Substitutions in a nanobody against a Rhizobium KTSC domain-containing protein

The most distinctive residue at this site is a glutamate, which sits on a strand of the target, a KTSC domain-containing protein from Rhizobium, among mostly uncharged neighbours. Every structure and binding effect described here is computed, not measured.

Target sequence: METAVDSKLIEAITYDEDSRHLRVYLTNGQRREYEGVPKGVVVGLTMAESPGNFYMTAIRGKYPPRP

Starting nanobody: EVQLLESGGGEVQPGGSLRLSCAASGFTFSNYWMSWYRQAPGKQREWVSTILRMGNAVYAESVKGRFTISRDNAKNTLYLQMSSLRAEDTAVYYCAAIPAGLRDLRSIPESEYDYWGQGTLVTVKP

Computed backbone of the complex, before any changes:
């Protein structure tokens, strides 16, 4: 469905496997940055049935935000 | 008919500036991420920058701090402001469009892009 993107919380990410730095780009234009995120968590986010729910429960508040 | 039409290329001295534009038509521009790629003579095409729907952007390390990507969704236009240009920036610059969707911005295969422009040549003189 080409028209479903407007309701999702997460638009995109970038992930640096070596530094374990995850950047999350939200659909409202905001950006969040997290340190120490294992690759398995990032894979889980991209494969989740609800990436927004995965983010809120497994990432947000679980990893140090960048200052 | 979908079209991406780049303009603004030309010759410039080292250290100079250029602004590229990409006029889009035939698709819902605001639903797409837009990217710039470039191809120098004898080299493979390389990614330069990508801009998301609401204006967040990522850049290749080789252009970071010198190039600024921007978009005007009301005008269906993508821009690339280039400054501090160097000889290695000489290339044909292409705009490209990919539908927005969750993915890692650093590793988008070229085959995932729906549309490509024909390119505009930027030459930085010796």
């Amino acid at each position: 469905m080409e028209t479903a993107v407007d309701s999702k919380l997460i638009e995109a990410i970038t992930y640096d496997e070596d530094s374990r730095h995850l950047r999350v780009y939200l659909t409202n234009g905001q950006r969040r940055e997290y340190e120490g995120v294992p690759k398995g968590v990032v894979v889980g986010l991209t494969m989740a049935e609800s990436p927004g729910n995965f983010y809120m429960t497994a990432i947000r508040g679980k990893y140090p935000p960048r200052p | 008919e979908v079209q991406l039409l780049e303009s603004g290329g030309g010759e410039v001295q080292p250290g100079g500036s250029l602004r590229l534009s990409c006029a889009a038509s035939g698709f819902t521009f605001s639903n797409y991420w837009m990217s710039w790629y470039r191809q120098a003579p004898g080299k493979q095409r390389e990614w330069v920058s990508t801009i998301l729907r609401m204006g967040n952007a990522v850049y290749a390390e080789s252009v970071k701090g010198r190039f600024t990507i921007s978009r005007d969704n009301a005008k269906n236009t993508l821009y690339l402001q280039m400054s501090s240009l160097r000889a290695e920036d000489t290339a044909v610059y292409y705009c490209a469009a990919i539908p927005a969707g969750l993915r890692d911005l650093r590793s988008i295969p070229e085959s995932e892009y729906d549309y490509w422009g024909q390119g505009t040549l930027v030459t930085v003189k010796p």

Numbering runs sequentially along each chain, with no antibody scheme. The glutamate is target E11, contacted by binder W33 in CDR1 and L52 and R53 in CDR2. CDR2 also reaches target Y25 and G29, while CDR3 lies along the target strand from A12 to Y15. Each mutant is built on the current lead, initially the starting nanobody.

With V58F and R103K on the binder, predicted affinity decreases. V58 in CDR2 only grazes target T14 and Y25, and R103 in CDR3 makes a backbone hydrogen bond to target I13. The mutant cannot be placed reliably, so neither substitution can be singled out.

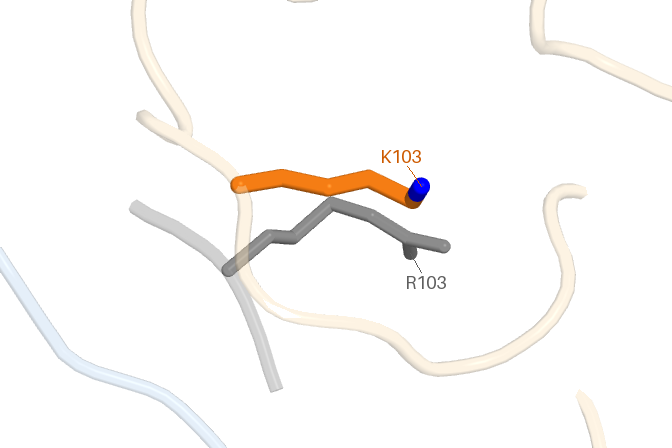
R103K overlaid on the earlier pose, with the old side chain gray, the new one orange and no target residue (blue in other close-ups) near enough to draw. Dashes in these pictures mark polar contacts in a single prediction; the description keeps to bonds found in a majority of the models.

If the binder acquires G101K and L105Q in CDR3, the complex is expected to be less stable. G101 brushes target E11, while L105 rests against target A12, T14 and Y25 and pairs its backbone with I13. No dependable pose emerges. Polar glutamine may suit that patch poorly, or the loop may need glycine's flexibility.

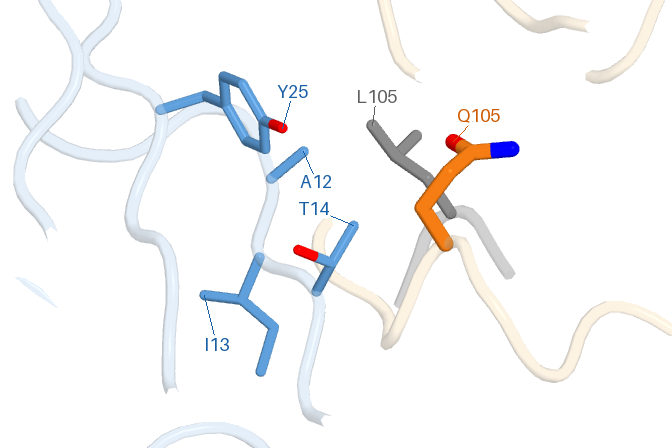
L105Q beside target A12, I13, T14 and Y25.

Modelled together, N31D and L102V appear to leave binding about the same. Position 31 in CDR1 makes no lasting contact either way. In CDR3, valine keeps leucine's contact with target P51 and trades A12 for I10, apparently an even hydrophobic exchange. The lead is unchanged.

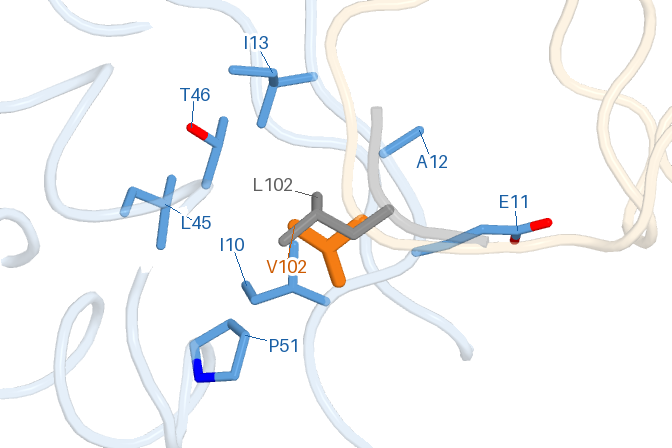
L102V with target residues including I10, A12 and P51.

Against the current lead, L52G loses on predicted affinity. The leucine sits against target E11, A12 and Y25, and without it the binding position becomes uncertain. Glycine probably leaves a gap and loosens CDR2.

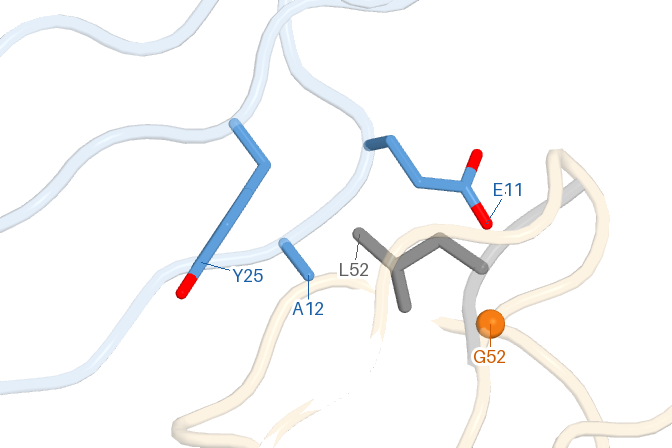
L52G beside target E11, A12 and Y25.

As a result of R53K and R103W, computed affinity decreases. R53 packs against target E11 and holds it with a salt bridge and a backbone hydrogen bond. Lysine keeps the charge but lacks arginine's flat hydrogen-bonding group. That could matter, though the mutant has no trustworthy pose and tryptophan might instead disturb the backbone pairing with target I13.

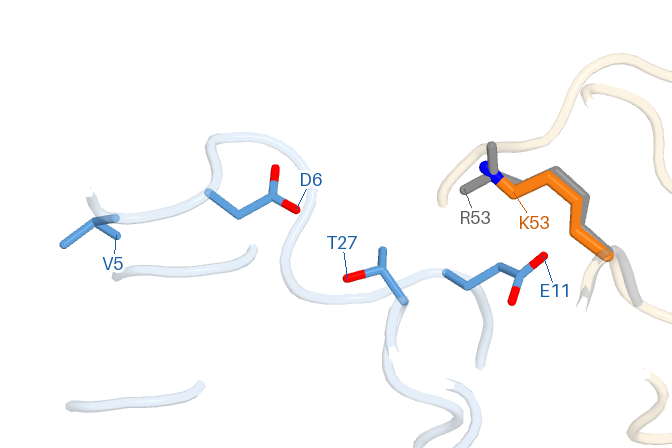
R53K near target V5, D6, E11 and T27.

After D104M and R106D, the binder is predicted to hold on about as tightly as the current lead, which stays. Both original CDR3 residues touch target T14 and hydrogen-bond to the Y15 backbone. M104 instead lies against target I13 and Y15, D106 disengages, and binder L52 loses target A12. The new packing may offset those losses.

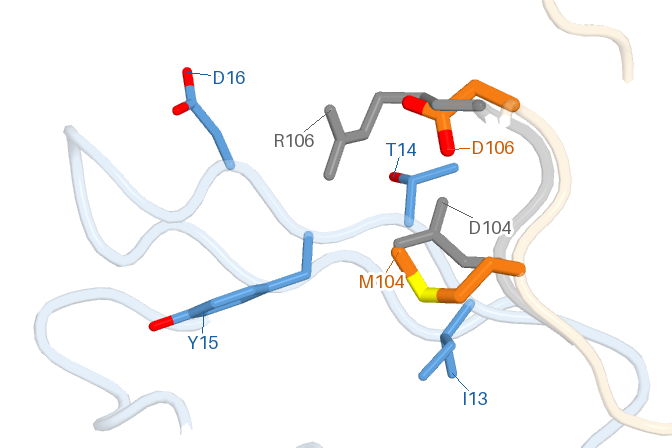
D104M and R106D along target I13, T14, Y15 and D16.

With A100Y in CDR3, predicted affinity matches the current lead. Alanine scarcely reaches target E11, whereas tyrosine hydrogen-bonds to target D6. Such a bond competes with water, which may be why it adds little. It is not kept.

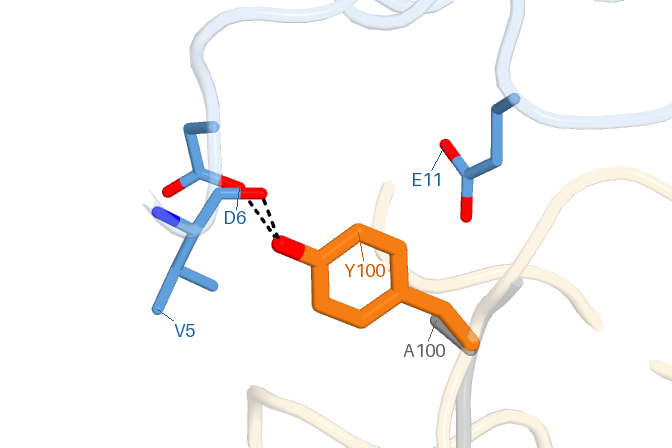
A100Y near target V5, D6 and E11.

If the binder takes on R53N and L105K, the complex is expected to be far less stable. The mutant has no clear placement. Asparagine cannot form the salt bridge to target E11, and lysine brings a charge to where leucine meets target A12, T14 and Y25. Either could be costly.

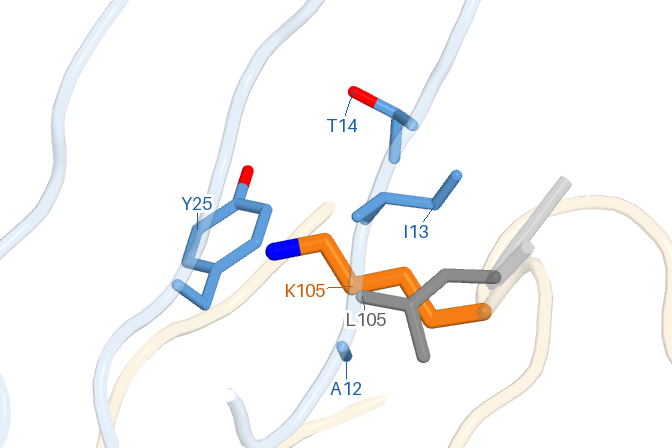
L105K overlaid on the earlier pose, with target A12, I13, T14 and Y25.

When A100W is modelled, it appears to enhance binding. Where alanine hardly touches the target, tryptophan lies against E11 and T27. Its broad ring plausibly covers their nonpolar portions, packing that tyrosine does not achieve. This mutant becomes the current lead.

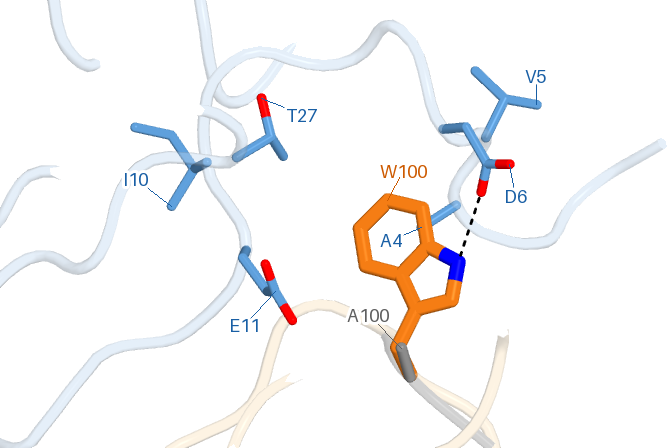
A100W with target residues including D6, E11 and T27.

Against that lead, N56G loses on computed affinity. N56 in CDR2 leans on target Y25 and hydrogen-bonds to the G29 backbone. Glycine retains only a glancing contact with Y25, which suggests that the asparagine side chain helps secure this edge of the interface.

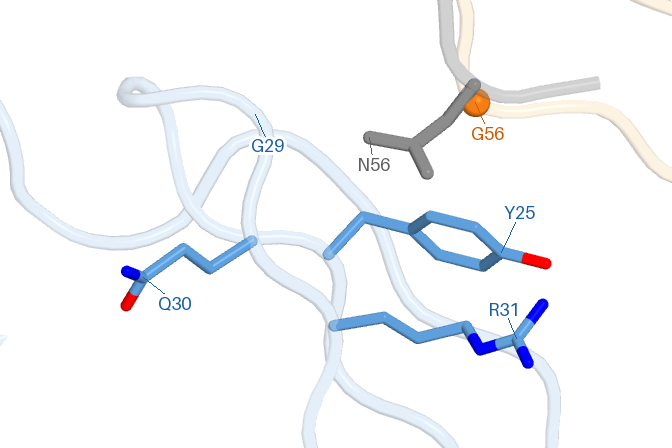
N56G beside target Y25, G29, Q30 and R31.

As a result of W100R, predicted affinity falls. Arginine merely skims target K8, E11 and T27. Binder R53 also loses its backbone hydrogen bond to target E11, and binder D104 its packing against target I13. This position seems to benefit more from a large ring than from another positive charge near the glutamate.

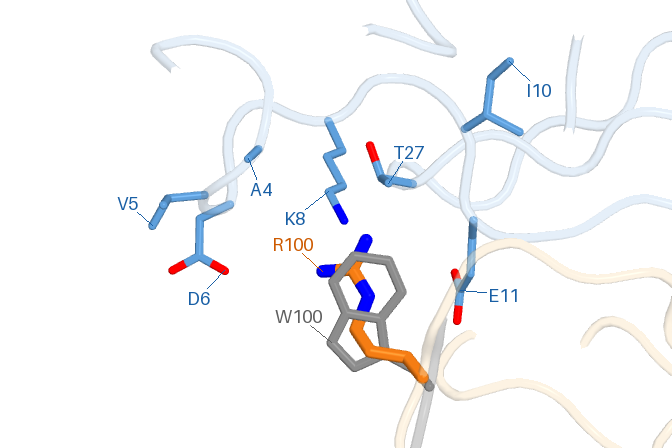
W100R with target residues including K8, E11 and T27.

After R53Y and V58T, the binder is expected to hold on far more loosely than the current lead does. No convincing pose is found. V58 has only a faint contact with target Y25, so losing the salt bridge to target E11 is the likelier cause, although the two are not separated.

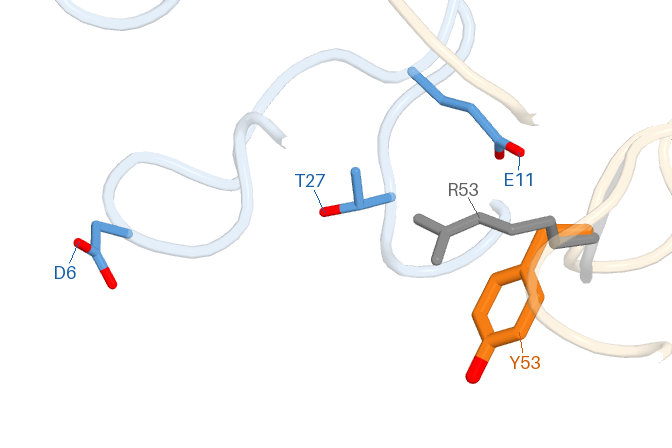
R53Y near target D6, E11 and T27.

With N31R and R53H on the binder, predicted affinity drops sharply. The placement is again unreliable. Histidine is shorter than arginine and mostly neutral, so it probably partners target E11 poorly. An arginine at position 31, which has no regular target contact in the lead, does not appear to compensate.

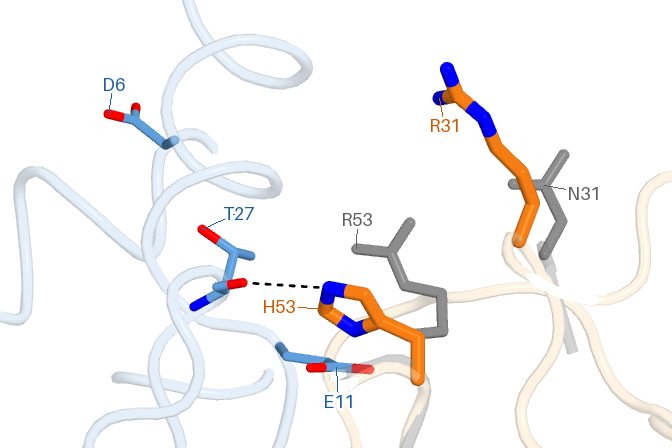
R53H and N31R with target D6, E11 and T27.

If the binder acquires D104N and R106L, the complex is expected to be more stable. N104 keeps the contact with target I13 and the hydrogen bond to the Y15 backbone, though not T14 in this model. L106 stays against T14 but gives up arginine's bond to Y15. The contacts alone do not explain the gain; perhaps neutral side chains cost less to bury here. Both substitutions are carried forward.

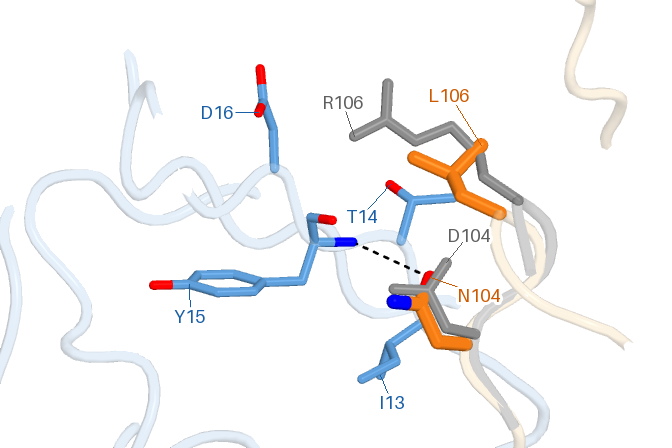
D104N and R106L along target I13, T14, Y15 and D16.

Modelled alone, R103M appears to impair binding severely. The backbone hydrogen bond to target I13 is present before and after, so the contacts offer no explanation. Arginine might support the loop's shape or contribute longer-range electrostatics.

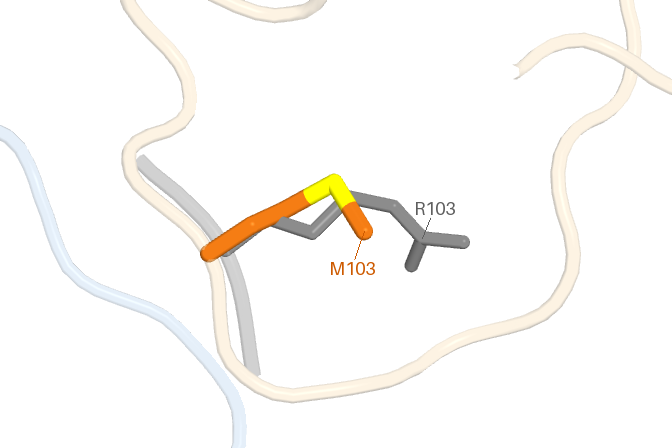
R103M, with no target residue near enough to draw.

Against the current lead, the mutant carrying P99K and S107T wins on predicted affinity. Neither CDR3 position is in consistent contact with the target, before or after. The effect is presumably indirect, perhaps through loop shape, and cannot be assigned to either substitution. Both enter the current lead.

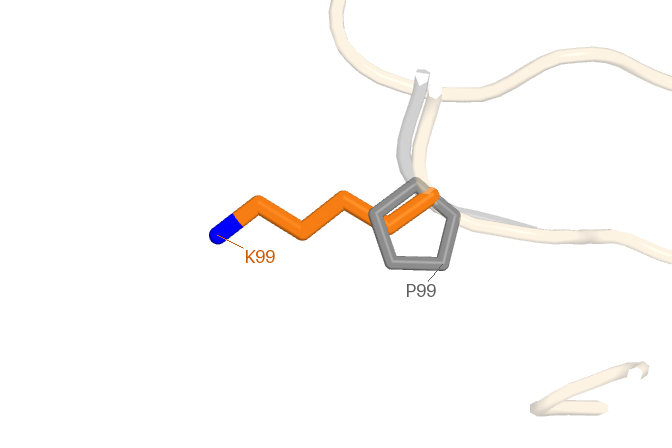
P99K, with no target residue near enough to draw.

Following L102V and L105I, computed affinity holds. V102 again swaps target A12 for I10 while keeping P51, and I105 reproduces leucine's contacts. Binder V58 gains packing against target T14 and binder N104 against Y15, while binder W100 loses target K8. These similar hydrophobic side chains seem tolerated, but they are not adopted.

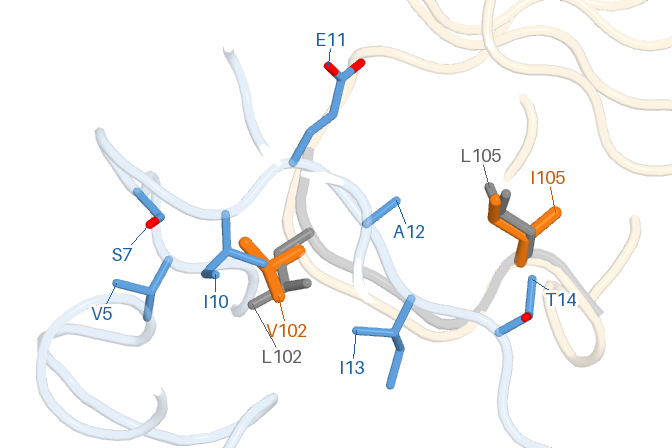
L102V and L105I with target residues including I10, A12, I13 and T14.

After N56G and N104S, the binder is predicted to hold on far more loosely than the current lead does. The asparagines hydrogen-bond to the target backbone at G29 and Y15 respectively, and the mutant has no credible pose. N56G is already unfavorable alone in an earlier lead, and serine may add to the loss by being too short to reach.

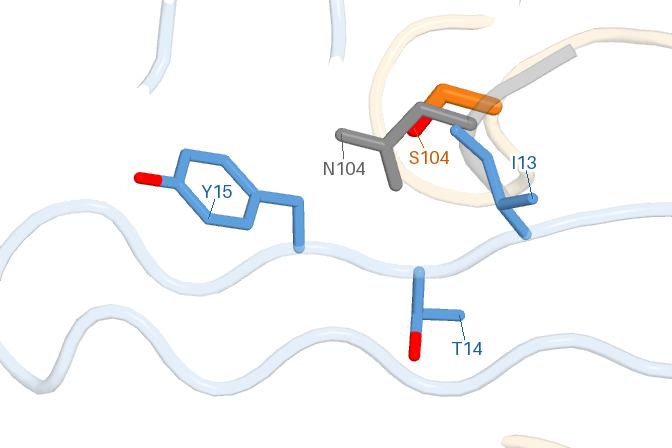
N104S beside target I13, T14 and Y15.

The best design overall carries P99K, A100W, D104N, R106L and S107T. It is predicted to bind far better than the starting nanobody, with moderate confidence in the modelled interface.

Final sequence: EVQLLESGGGEVQPGGSLRLSCAASGFTFSNYWMSWYRQAPGKQREWVSTILRMGNAVYAESVKGRFTISRDNAKNTLYLQMSSLRAEDTAVYYCAAIKWGLRNLLTIPESEYDYWGQGTLVTVKP

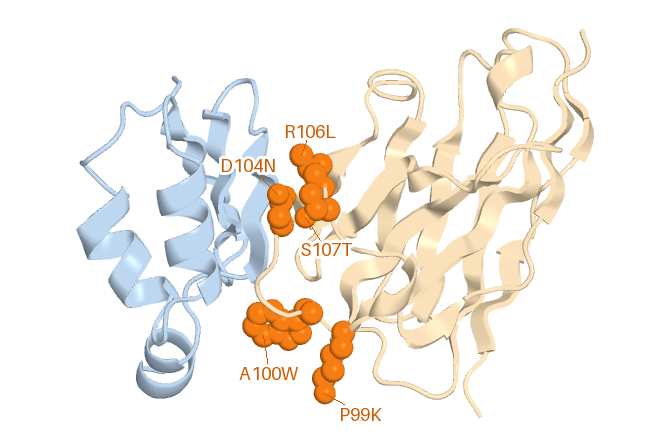
The final complex, with the target pale blue, the binder pale orange and the side chains that differ from the start as orange spheres.

The predictions favor a binder that surrounds target E11, with arginine at 53 for the salt bridge, leucine at 52, and tryptophan at 100 covering target K8, E11 and T27. Binder W33 also contacts the glutamate but is never varied. Along the target strand from A12 to Y15, they favor backbone pairing through binder 103 and 105, branched hydrophobic side chains at 102 and 105, and the neutral combination of N104 and L106. Asparagine suits binder 56, beside target Y25 and G29. Binder R103 and the K99 and T107 pair are also preferred, for reasons the contacts leave open.

The clearest things to avoid in the binder are glycine at 52 or 56, arginine at 100 and methionine at 103. Every mutant that replaces R53, or puts a polar or charged residue at 105, is also predicted to bind more weakly, although each carries a second substitution.